Redesigning an antibody against a sigma factor domain

Our target is an RNA polymerase sigma-70 ECF-like HTH domain-containing protein from the Bacteroidota/Chlorobiota group.

Target sequence: MTLEEALAQPSARLELLLDLDEALNRLGELDERLVQVVEYHFFAGLSQQEIADKLGVSVRTVRRDWIKAKAWLTRELRAYDPDPPNR

Starting antibody Fv, numbered sequentially along each chain: VH: EVQLVQSGAEVKKPGASVKVSCKASGYTFTNYDMYWVRQAPGQGLEWIGEIDPESLETNFNEKFKSRATLTVDTSTSTAYLELSSLRSEDTAVYYCARESVDHYWGQGTLVTVSS VL: DIQMTQSPSSLSASVGDRVTITCKASQNVISGRAWFQQKPGKAPKGLIYSTDILVSGVPSRFSGSGSGTDFTLTISSLQPEDFATYYCQQDSDDSDTFGQGTKVEIK

Every structure and every effect on binding here is a computational prediction, not a measurement.

We begin with E to I at heavy position 50 and, in the light chain, S to T at 31, D to Y at 52 and S to P at 56. Heavy E50 forms salt bridges with the target's R60 and R64, light S31 hydrogen-bonds to D65, light D52 grazes L30, and light S56 rests on R75. Next to the starting design, our reference, the variant is predicted to bind about equally well. Heavy I50, light T31 and light Y52 lie against the target's R60, D31 and L30 respectively, perhaps offsetting the lost bridges. The reference stays.

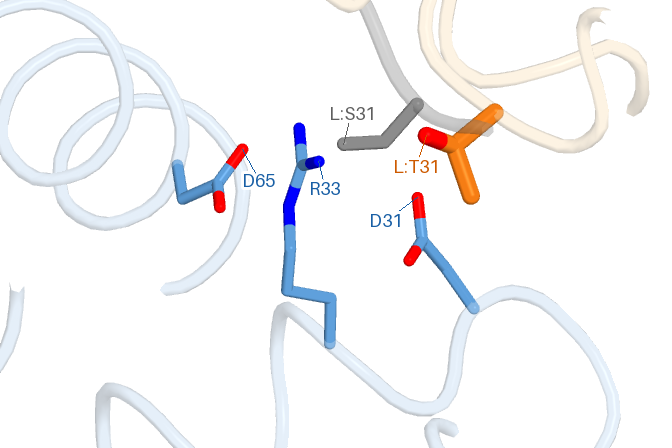
Light S to T at 31 near target D31, R33 and D65, with the old side chain gray, the new orange and the target blue. In every panel, a dashed line is a polar contact in that particular model; the description keeps to bonds found in a majority of the models.

From here, residues without a heavy or light label are the target's. Round two makes three light replacements: I to P at 53, D to S at 91 and S to A at 92. The originals respectively contact L30, bridge R64 and K68, and make a backbone hydrogen bond with T61. With these changes, recognition is expected to deteriorate. No reliable pose emerges, but losing an acid between two basic residues is a plausible cost.

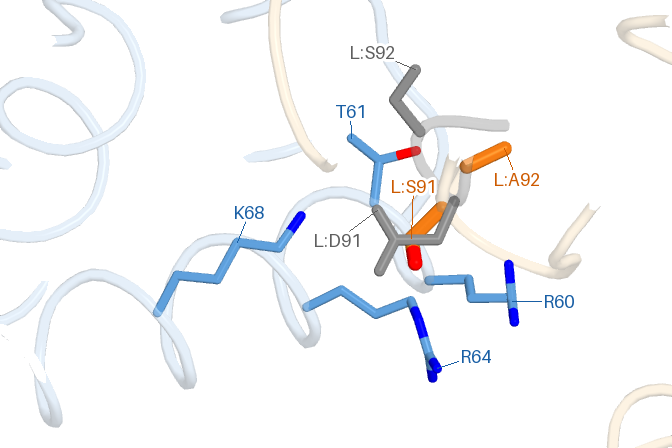
Light D to S at 91 and S to A at 92, overlaid on the earlier pose near R64 and K68.

Next come E to K at heavy 50, Y to R at light 49 and D to Y at light 94, whose originals engage R60 and R64, K68, and S58 respectively. The binder is predicted to bind far more weakly. Its placement is uncertain, though new positive charges facing a basic surface suggest repulsion.

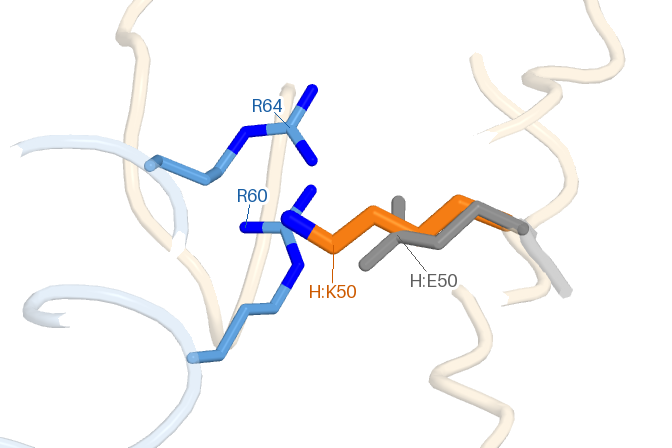
Heavy E to K at 50, overlaid on the earlier pose near R60 and R64.

Round four combines heavy M to I at 34 and E to Q at 99 with light I to K at 53 and D to Y at 94. Heavy M34 has no stable contact, heavy E99 bridges R64 and touches I67, and the light pair meet L30 and S58. Engagement likely fades. The geometry is unresolved, but removing two acids and adding a lysine probably suits this basic site poorly.

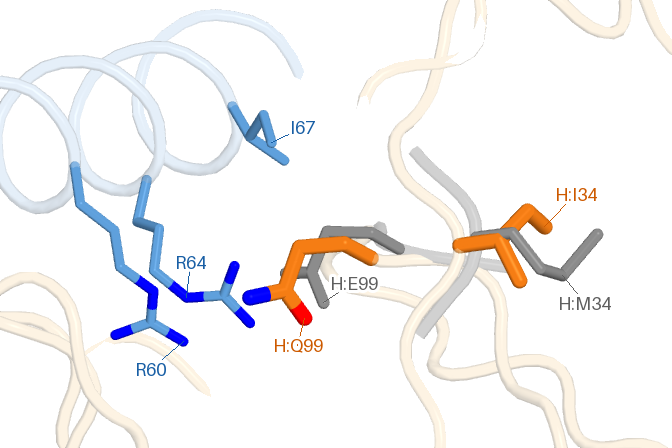
Heavy E to Q at 99 and M to I at 34, overlaid on the earlier pose near R64 and I67.

Now take heavy E to F at 50 and S to F at 100, with light G to S at 32 and D to S at 93. Heavy E50 holds its two arginines, heavy S100 and light G32 brush I67 and K68, and light D93 makes backbone hydrogen bonds with R60 and T61. The set is likely detrimental to binding. Again two acids go, but without a dependable pose the cause stays open.

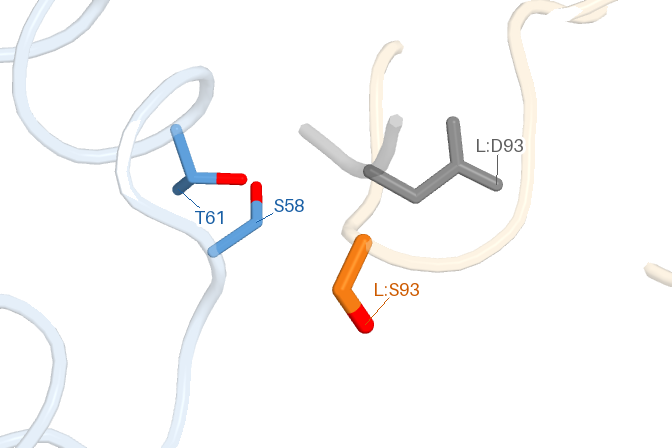
Light D to S at 93 near S58 and T61.

Round six changes light I to Y at 53, D to L at 94 and S to Q at 95, which contact L30, S58 and, faintly, R60. Next to the reference, predicted binding is much worse. There is no trustworthy pose, though leucine cannot supply the aspartate's side-chain hydrogen bond.

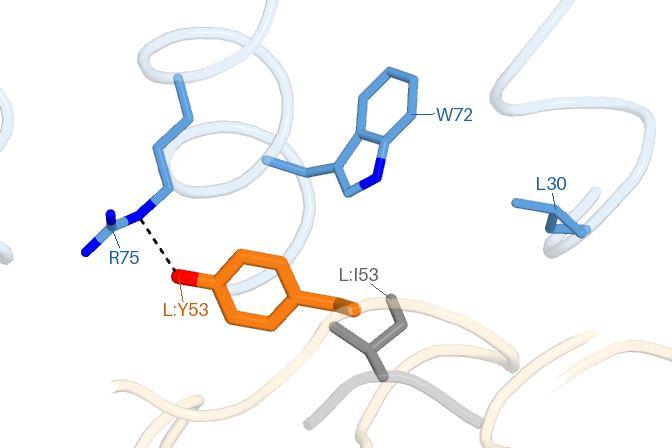
Light I to Y at 53 near L30, W72 and R75.

We try D to Y at heavy 52, which bridges R63, and S to Y at light 92, which bonds through backbone to T61. Recognition is expected to improve, and this becomes the reference. The pose shifts: heavy Y52 lies against R63, and light Y92 against R33, adding a backbone hydrogen bond. Aromatic rings can pair well with arginine, which may explain the gain.

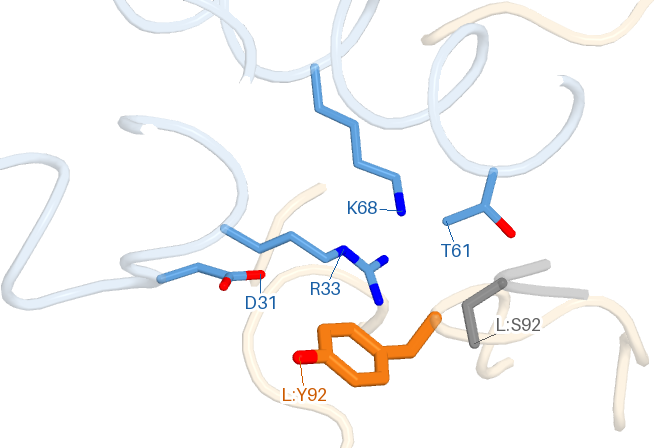
Light S to Y at 92 near D31, R33 and T61.

Round eight takes heavy Y back to D at 52 and heavy V to T at 101; the outgoing residues cover R63, and I67 and A71. The binder is predicted to bind more weakly. The R63 salt bridge returns, while heavy T101 only skims I67. Packing may matter more than charge at heavy 52, though neither replacement is isolated.

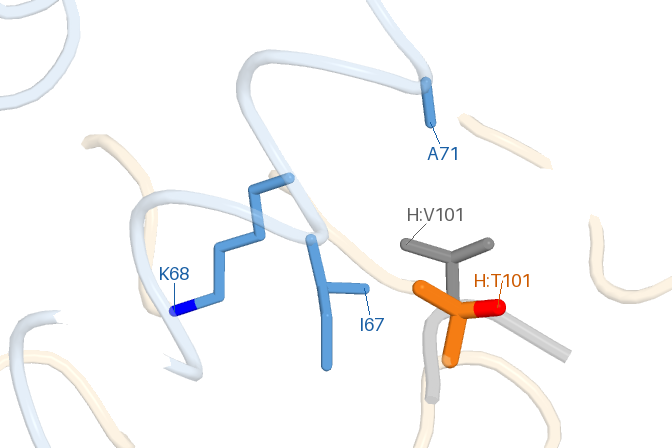
Heavy V to T at 101 near I67, K68 and A71.

Consider heavy E to R at 57, with light D to Y at 91, Y to W at 92 and D to Y at 93. In the reference, these bridge R63, bridge K68, hold R33, and graze R60 and T61. Engagement likely fades sharply. No clear pose forms; losing three acids and placing arginine near R63 probably spoils the charge match.

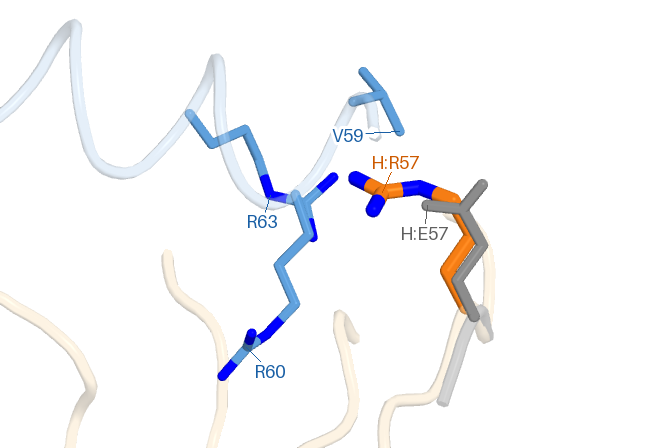
Heavy E to R at 57, overlaid on the earlier pose near R60 and R63.

Round ten combines heavy Y to D at 52 with light I to G at 30, Y to S at 92 and D to Y at 94. The outgoing residues meet R63, D31, R33, and S58 and T61, respectively. This is likely detrimental to binding. In a shifted pose, the first two lose steady contact, light S92 grazes R60, and light Y94 leans on S58. Lost packing and hydrogen bonds may both contribute.

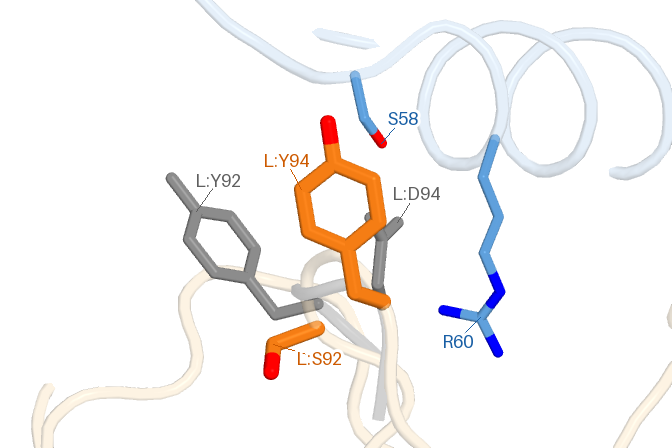
Light D to Y at 94 and Y to S at 92 near S58 and R60, with the old binder overlaid on the new pose.

Then come light S to T at 31, which touches D31 and L34, and light Y to P at 92, which holds R33. Next to the reference, the variant is predicted to bind far worse. Its pose is unsettled, but proline lacks a backbone NH and may distort the loop.

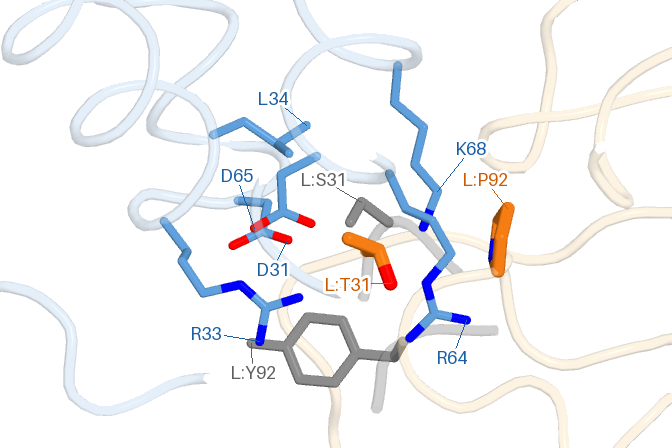
Light Y to P at 92 and S to T at 31, overlaid on the earlier pose near D31 and R33.

Round twelve makes heavy N to S at 31 and E to D at 57, with light I to F at 53 and Y to S at 92. Heavy N31 has no regular partner, heavy E57 bridges R63, light I53 touches W72 and R75, and light Y92 holds R33. Recognition is expected to improve, giving a new reference. As the pose shifts, heavy S31 brushes I67, heavy D57 loses its bridge, and light S92 bonds through backbone to R60. Light F53 meets L30 and W72, a hydrophobic fit that may outweigh the losses.

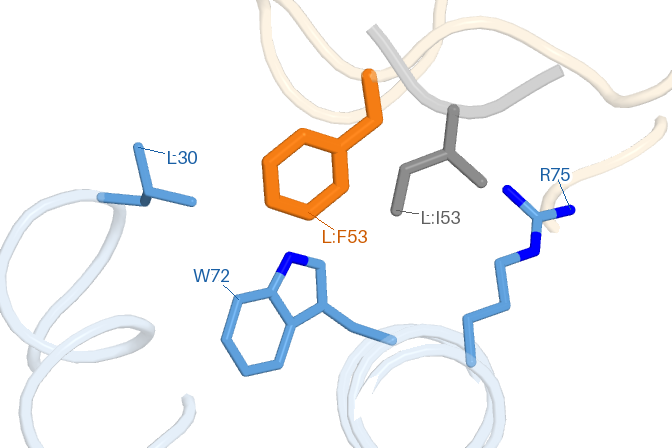
Light I to F at 53 near L30, W72 and R75.

Now we make heavy Y to D at 52, with light I to G at 30, F to K at 53 and D to Y at 94. The current residues contact R63; R33 and V57; L30 and W72; and, lightly, R60. Predicted binding is far weaker. The antibody docks differently, with heavy D52 bridging R33 and K68 but close to the like charges of D31 and D65. Losing both aromatic contacts may unseat it.

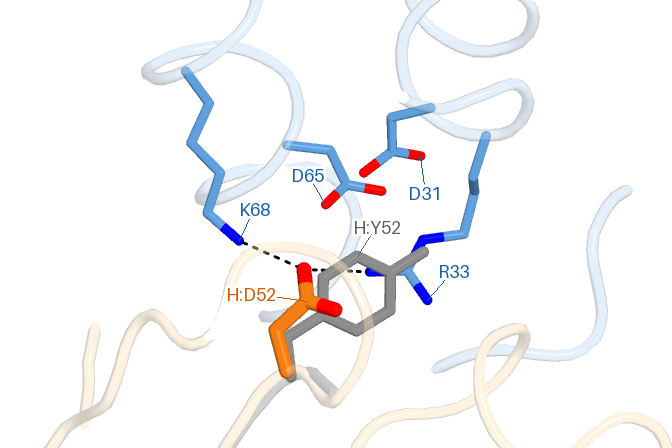
Heavy Y to D at 52 near D31, R33, D65 and K68, with the old binder overlaid on the new pose.

Round fourteen brings heavy V to T at 101, light I to G at 30 and light S to Y at 92. The originals contact K68 and A71; R33 and V57; and R60. Engagement likely intensifies, and this becomes the reference. The pose shifts, with heavy T101 and light G30 making only glancing contact. Light Y92 regains R33, light S31 gains a backbone hydrogen bond with D31, and heavy E99 bridges R60. All three replacements also appear in losing variants, so context seems to matter.

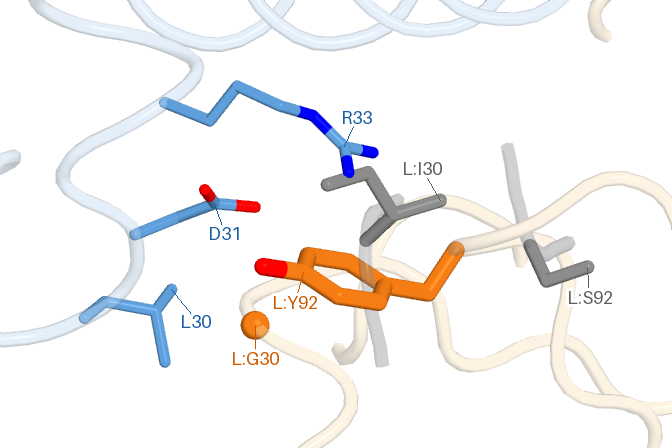
Light S to Y at 92 and I to G at 30 near D31 and R33, with the old binder overlaid on the new pose.

Next are heavy S to D at 31, light G to I at 30 and light F to L at 53. The serine has no lasting contact, the glycine skims L30 and D31, and the phenylalanine spans A71, W72 and R75. The set is likely very detrimental to binding. Light I30 presses on D31, and light L53 keeps only W72, suggesting leucine covers too little of this patch.

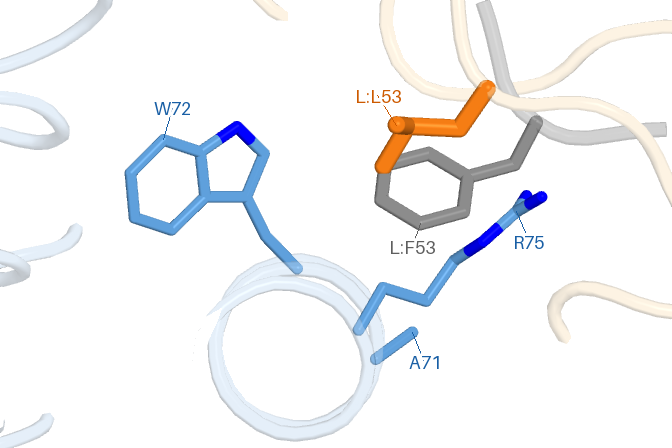
Light F to L at 53 near A71, W72 and R75.

Round sixteen pairs heavy S to D at 100, which grazes I67, with light G to I at 30, beside L30 and D31. Next to the reference, predicted binding is worse. Heavy D100 still only grazes I67, while light I30 presses on D31. As in the previous round, the light S31 backbone bond and the heavy E99 bridge to R60 vanish, although other bridges form. In this pose, bulk at light 30 may displace its neighbours.

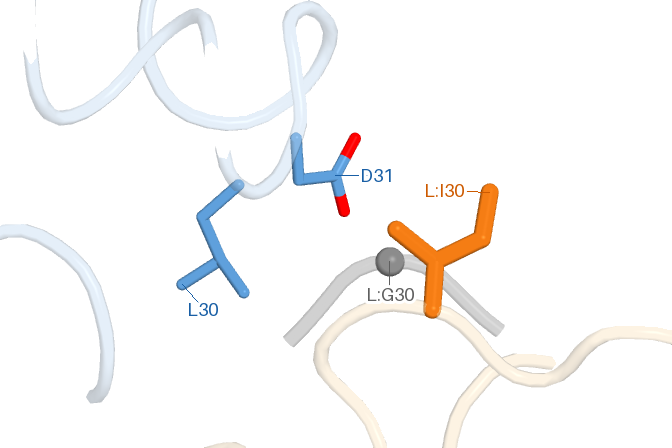
Light G to I at 30 near L30 and D31.

The best design comes from round fourteen, and is predicted to bind far better than the start, through a moderately confident interface. It carries heavy S31, Y52, D57 and T101, and light G30, F53 and Y92.

Its sequence: VH: EVQLVQSGAEVKKPGASVKVSCKASGYTFTSYDMYWVRQAPGQGLEWIGEIYPESLDTNFNEKFKSRATLTVDTSTSTAYLELSSLRSEDTAVYYCARESTDHYWGQGTLVTVSS VL: DIQMTQSPSSLSASVGDRVTITCKASQNVGSGRAWFQQKPGKAPKGLIYSTDFLVSGVPSRFSGSGSGTDFTLTISSLQPEDFATYYCQQDYDDSDTFGQGTKVEIK

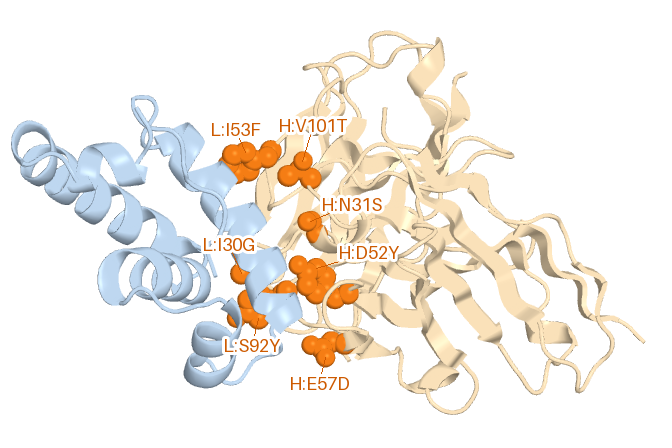
The final complex, target pale blue and binder pale orange, with changed side chains as orange spheres.

So what does this target want? The predictions favor acids facing its basic R60, R63, R64 and K68: heavy D33, E50 and E99, and light D91, D94 and D96. Of these, only heavy E50 is ever replaced without a predicted loss. Around that core they favor aromatics: heavy Y52 on R63, light Y92 on R33, and light F53 across A71, W72 and R75. Near L30 and D31, they favor small residues, light G30 and S31, at least in the final pose.

They disfavor added positive charge, losing the aspartate at light 91 or 94, returning heavy 52 to aspartate, and proline at light 53 or 92. Because every round changes several residues together, each preference remains an inference.